Client: The target is sporulation protein SsgA: MEATIEEEIDLRLVLSPDNGITVPARLRYRTDDPYAVHVSFHIHSDTPVHWTFARELLIEGVFRPCGQGDVRVWPTRHAAQPVVCLALSSPDGDALLETPTVTVSSWLERTLRAVPPGGEAGLLGIEEGLEALLSPES

The starting minibinder is: MRFFEPDDELLAEARVRWRDLRGRVYTGELTIFRQPGADRLYAEIVDPDGRVEQLYRFPDEVDADEALAYLRDEYGIEVLARR

A model of the two together, with the target as the first chain:
């Protein structure tokens, strides 16, 4: 069973602690790549920036600071609103992005409904195993 | 990148430690500061390369000790050494 779970959201790109801009972004989860989430957004061109990282990192980052190296996720507040922050580092540059917790949690909940935690390994083998069982032997 | 600038009002510096949900330990350097014209207190944790690991904003009435207590209580960010 294949599914793609997508949502267009707004991320706030942080330029200074009090200043940022809204960037449109797309969240994508595919059940044939069940450990990963995909984020794309545009900064200054019609060519999007693409990032792929562990779904578990985003899930955990809703609750506690987590991640290291190129992708870090942590919860905080902007004024009275809970937000999730995402820091992305690459040779091309760094980005710090924020989005309301309810926005990212709503989308994550859809992905968890499609593939519950711990069910990812089963999905990687199920379709291939079924095809092997159903395929004619040569 | 980091957001703390030389012109900012430095309120605290500390080496800190925290854990994720799987118990993995992280360390970083915490700076608590205010910026000119801003009505907020900020806390920034950076890695050894000076890249932002975490950034927090607090209301103007929160002082550095209250910010540290919040980070410890809510996210398990423990002070190892304070200047």

Where does it sit?

Consultant: Against target strands bearing V14, R72, W74, T76, L96 and E98, flanked by the P17 loop, the loop from R64 to D70, and helical E56 and E60. All structures and binding effects here are computed, not measured.

Client: Binder loop residue R51 only grazes target R72, S89 and D94. Should R51P bind worse than the start?

Consultant: Yes, it is predicted to. Proline rests against target D70 and S89, but binder V52 loses its backbone hydrogen bond to target R72, and binder R40 its salt bridge to target D18. Proline may distort the loop.

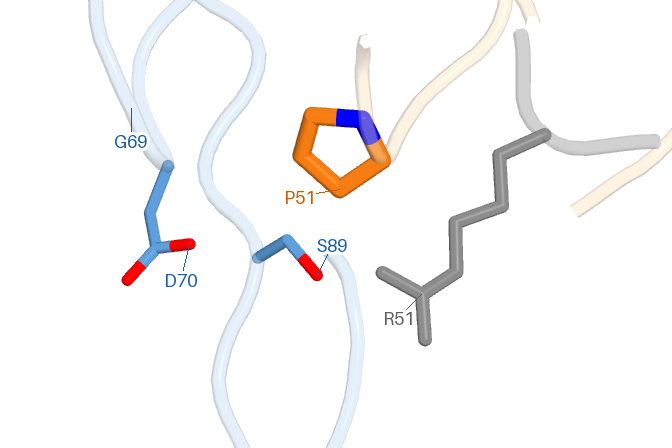
R51P near target G69, D70 and S89, with the old binder overlaid on the new pose, the old side chain gray, the new orange and target residues blue. Dashes in these pictures mark polar contacts in a single prediction; the text follows the consensus of the predictions, so the two can differ.

Client: Y26, in the binder's second strand, lies against target G67 and Q68. What does Y26S do to binding?

Consultant: Nothing notable in the predictions, so tyrosine stays. Serine and the backbone of binder V25 both hydrogen-bond to target Q68, perhaps offsetting the lost packing.

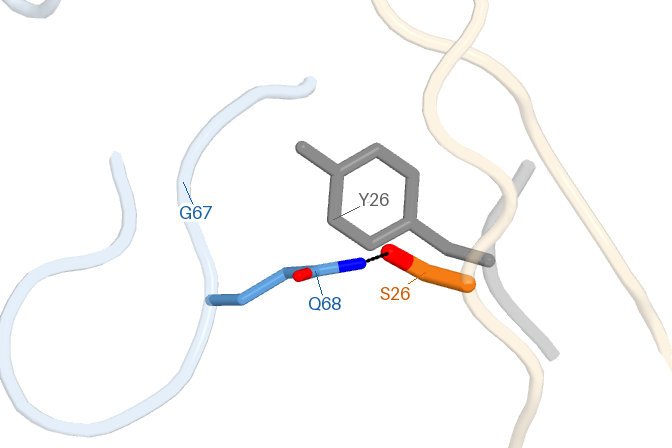
Y26S beside target G67 and Q68.

Client: R57, in the binder's fourth strand, forms a salt bridge with target E98 and hydrogen-bonds to target P17's backbone. Is R57F stronger, weaker or unchanged?

Consultant: Far weaker, by prediction. No reliable bound arrangement emerges, plausibly because phenylalanine can make neither polar interaction.

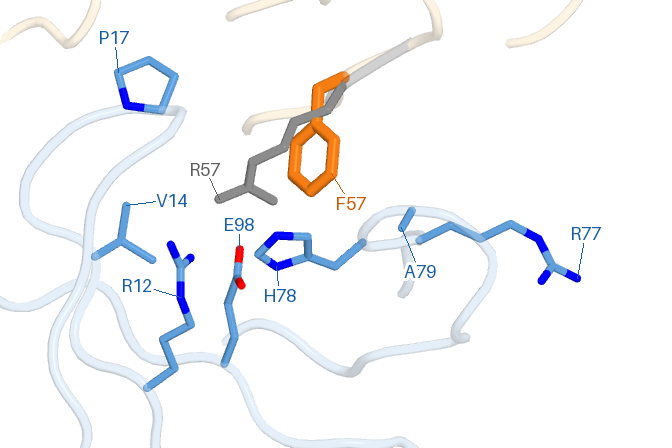
R57F laid onto the earlier pose, near target P17, H78 and E98.

Client: The binder's helical Y75 touches target P65 and P75, and hydrogen-bonds with target R64 and P75. Should Y75L bind worse?

Consultant: Yes, weaker binding is expected. Of those partners, leucine keeps only P65. The ring and hydroxyl probably let tyrosine span both prolines.

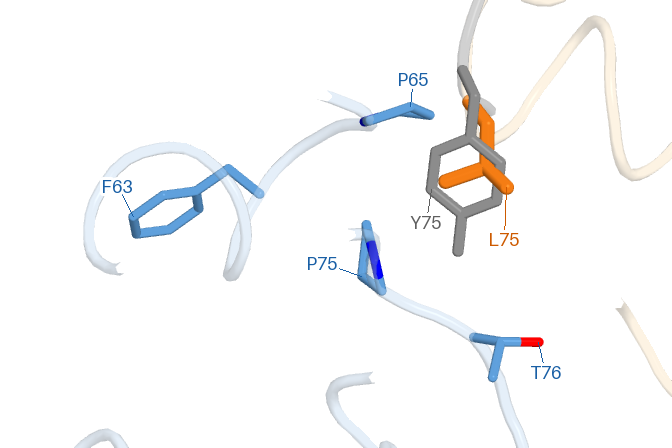
Y75L among target F63, P65, P75 and T76.

Client: Y56, in the binder's fourth strand, rests on target W74 and T76. What does Y56V do?

Consultant: It greatly weakens predicted binding, and the mutant cannot be placed with confidence. Short, branched valine may fail to cover the surface a flat ring reaches.

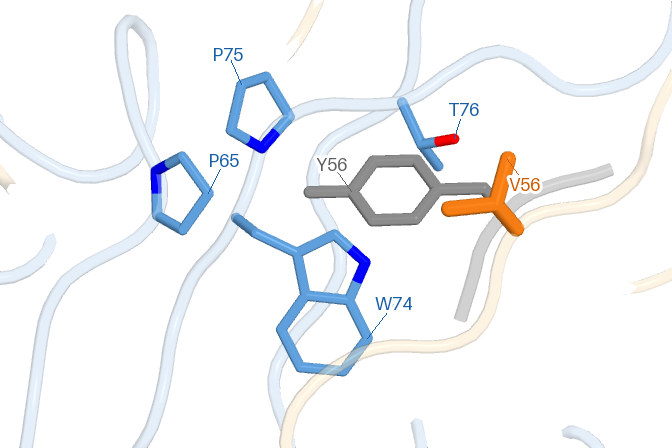
Y56V near target W74, P75 and T76.

Client: Binder loop residue F3 nestles among target V14, S16, P17 and L96. Where does F3H fall: stronger, weaker or unchanged?

Consultant: Much weaker in the model, with no trustworthy placement. This largely nonpolar patch likely suits phenylalanine better than a smaller, polar ring that is costly to pull out of water.

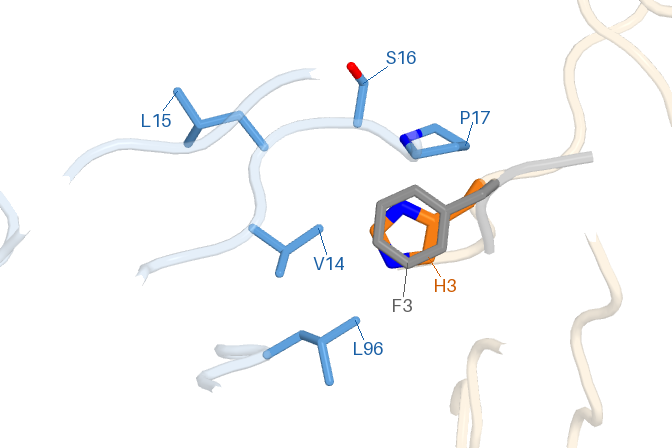
F3H with target V14, S16, P17 and L96.

Client: Binder M1 touches target D94 and makes a backbone hydrogen bond to it. Should M1Y bind worse?

Consultant: Yes, the prediction is worse. Tyrosine still touches D94 but loses that bond, and binder L21 loses its backbone bond to target E60. A rigid ring may sit awkwardly at this terminus.

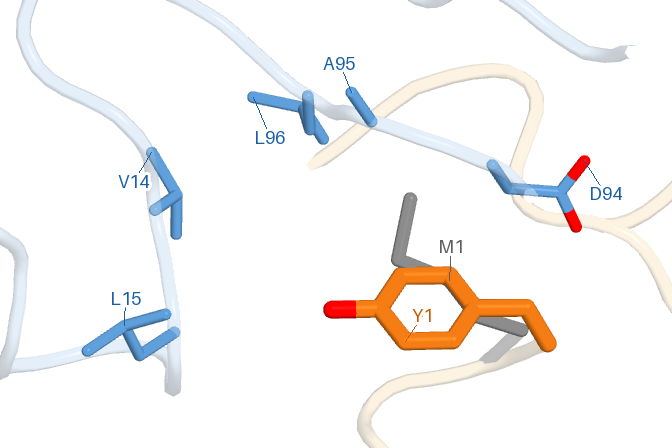
M1Y near target D94, A95 and L96.

Client: E53, in the binder's fourth strand, lies against target R72 and forms a salt bridge with it. How does E53M affect binding?

Consultant: It strengthens predicted binding, making this the best design so far. Methionine lies along target Q68 and R72, while binder R51 gains a salt bridge to target D70 and binder L55 meets target L96. Added packing, and perhaps less negative charge near D70, seem to outweigh the lost ion pair.

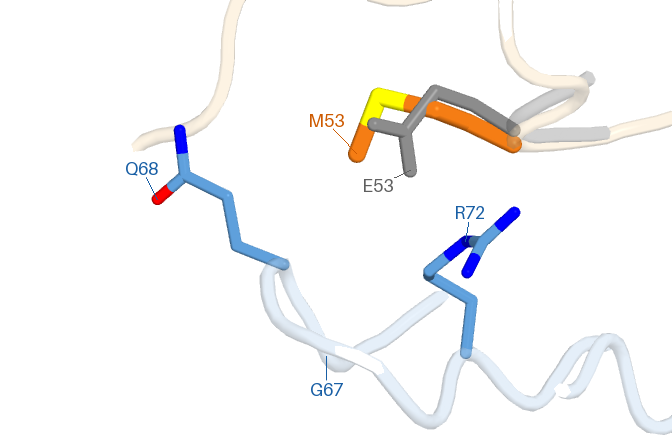
E53M beside target G67, Q68 and R72.

Client: With E53M carried forward, R19 in the binder's first strand just brushes target R64 and P65. Is R19K stronger, weaker or unchanged?

Consultant: Unchanged, as computed, so arginine stays. Lysine makes a backbone hydrogen bond to target R64, which probably needs no particular side chain.

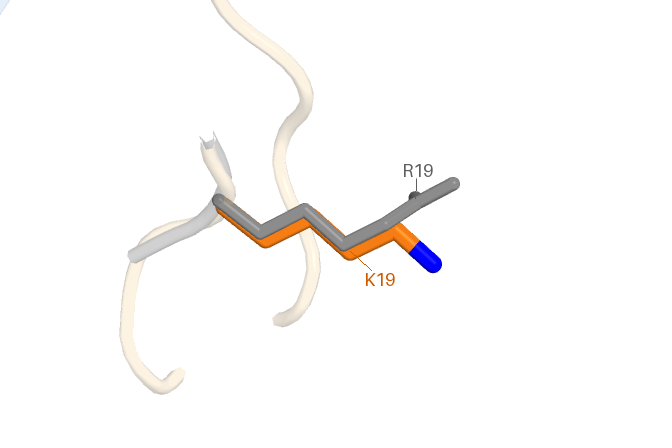
R19K, with no target residue close enough to draw.

Client: L55, in the binder's fourth strand, touches target L96 and makes a backbone hydrogen bond to target W74. Should L55F bind worse than the best design so far?

Consultant: No, it is predicted to bind better, and is kept alongside E53M. The backbone bond persists, and the side chain now meets target P17 instead of L96. Aromatic rings often stack well on proline, which may explain the gain.

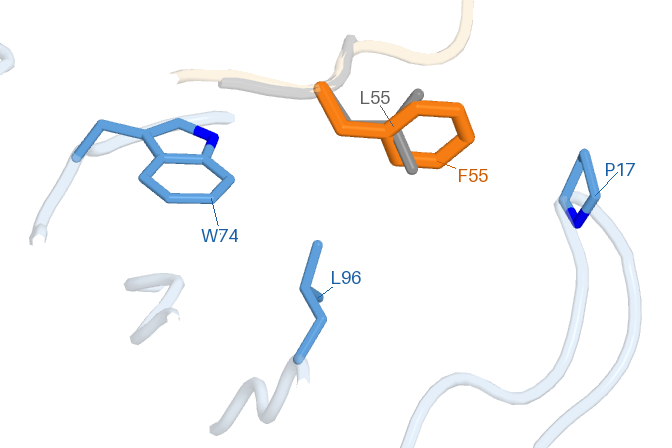
L55F among target P17, W74 and L96.

Client: A81, in the binder's fifth strand, has no lasting contact with the target. What does A81R do?

Consultant: Modelled binding holds steady, and alanine stays. Arginine finds no consistent partner either, so this position likely lies outside the interface.

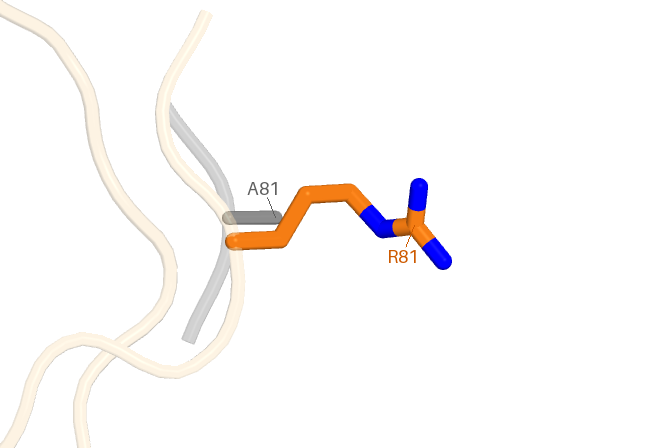
A81R, with no target residue near enough to show.

Client: Binder R51 now pairs with target D70 and hydrogen-bonds to the backbone of target Q68 and G69, though close to the target's positive R72. Is R51Y stronger, weaker or unchanged?

Consultant: Weaker, by prediction. Tyrosine leans on target D94 and gives up those polar links. Since proline also fares worse, arginine's charge and flexible reach appear useful despite the nearby like charge.

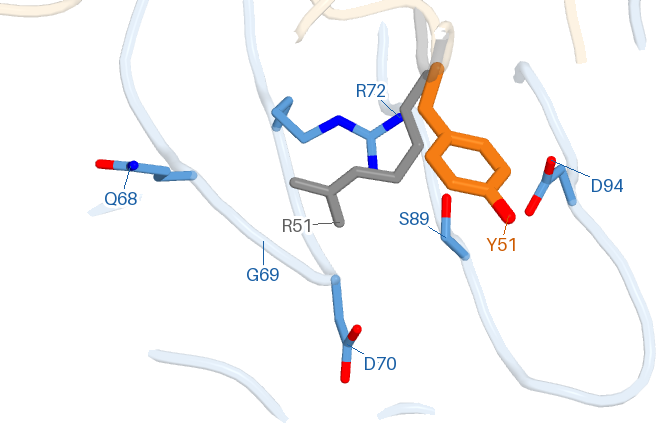
R51Y near target Q68, G69, D70, R72 and D94.

Client: Binder loop residue R22 forms a salt bridge with target E56 and touches target E60. Should R22K bind worse?

Consultant: No, about the same is expected, so R22 remains. Lysine lies against target E56 and preserves the bridge, suggesting that either positive side chain serves.

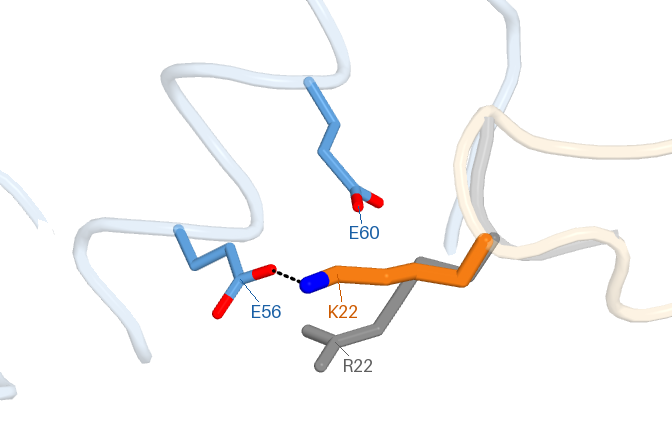
R22K beside target E56 and E60.

Client: Binder R57 now touches target H78, besides bonding to target P17 and E98. What does R57Y do?

Consultant: It sharply weakens computed binding. Tyrosine touches target H78 and hydrogen-bonds to E98, but the salt bridge and the P17 bond disappear, as does binder Y42's bond to target D18. Together with R57F, this suggests a neutral ring cannot replace arginine's charged, hydrogen-donating tip.

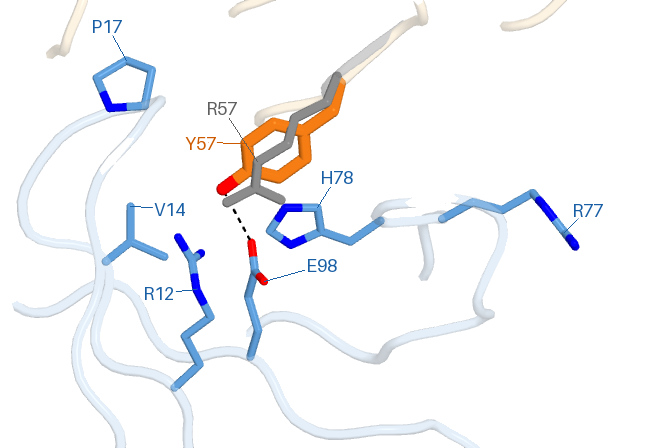
R57Y among target P17, H78 and E98.

Client: Binder M1 currently contacts target D94, A95 and L96. How would you class M1R: stronger, weaker or unchanged?

Consultant: No change is predicted, and methionine stays. Arginine only skims target D94, so those contacts seem dispensable. The lost backbone bond alone therefore doesn't explain M1Y.

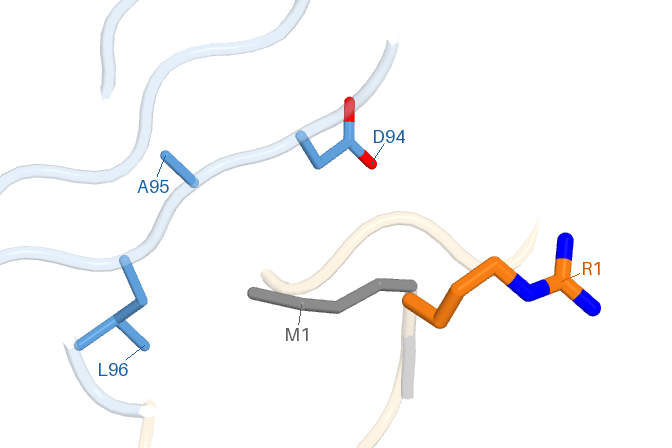
M1R near target D94, A95 and L96.

Client: Binder R19 still makes only glancing contact with target R64 and P65. Should R19T bind worse?

Consultant: No, it is modelled as about equal, and is not adopted. Threonine makes the same backbone bond to target R64 as lysine, implying that length and charge matter little here.

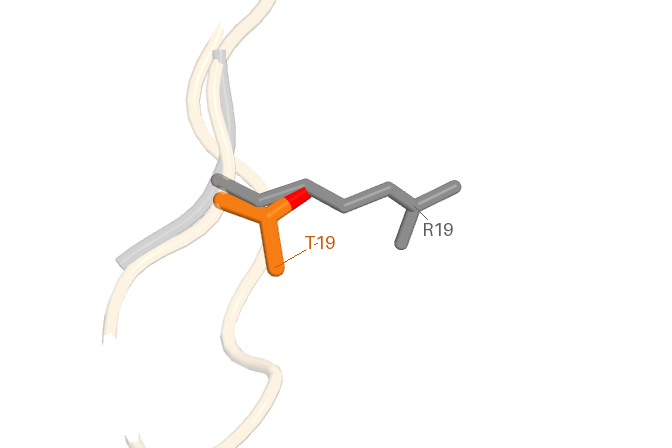
R19T, with no target residue within drawing range.

Client: Binder Y56 still rests on target W74 and T76. What does Y56H do to binding?

Consultant: It strengthens predicted binding and is kept. Histidine hydrogen-bonds to target T76. Binder Y26 gains contact with target C66, and binder Y75 meets target T76 while losing its bond to target P75. Given the valine result, a flat ring with a well-placed polar atom seems to suit this spot.

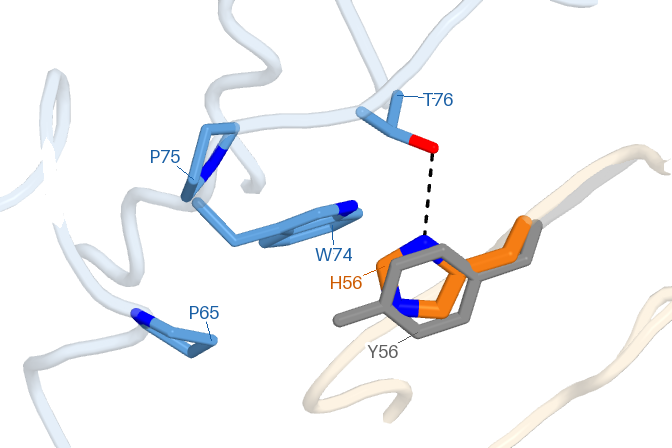
Y56H near target W74, P75 and T76.

Client: Which design comes out best overall?

Consultant: The one with the substitutions E53M, L55F and Y56H, all in the fourth strand. It is predicted to bind far better than the start, with a confidently modelled interface.

Its sequence is: MRFFEPDDELLAEARVRWRDLRGRVYTGELTIFRQPGADRLYAEIVDPDGRVMQFHRFPDEVDADEALAYLRDEYGIEVLARR

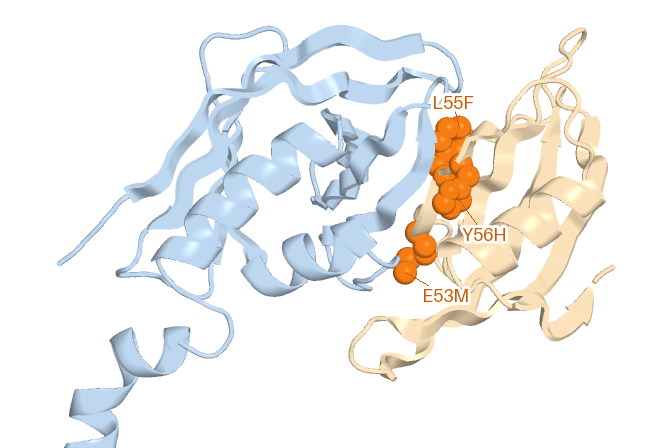
The final complex, with the target pale blue, the binder pale orange and side chains that differ from the start as orange spheres.

Client: What does this target want from a binder?

Consultant: The predictions favor an interface built around the binder's fourth strand, with backbone hydrogen bonds to target R72 and W74. There they prefer methionine at 53 along target Q68 and R72, phenylalanine at 55 against target P17, histidine at 56 bonding to target T76, and arginine at 57 reaching target E98 and P17.

Around that core, they favor a nonpolar ring at binder position 3, tyrosine at 75 across the target's prolines, and arginine at 51 near target D70. Binder positions 19, 26 and 81 tolerate the substitutions tried, and 22 accepts lysine.

They argue most strongly against neutral rings at binder position 57, valine at 56 and histidine at 3, and also against proline or tyrosine at 51, leucine at 75 and tyrosine at 1.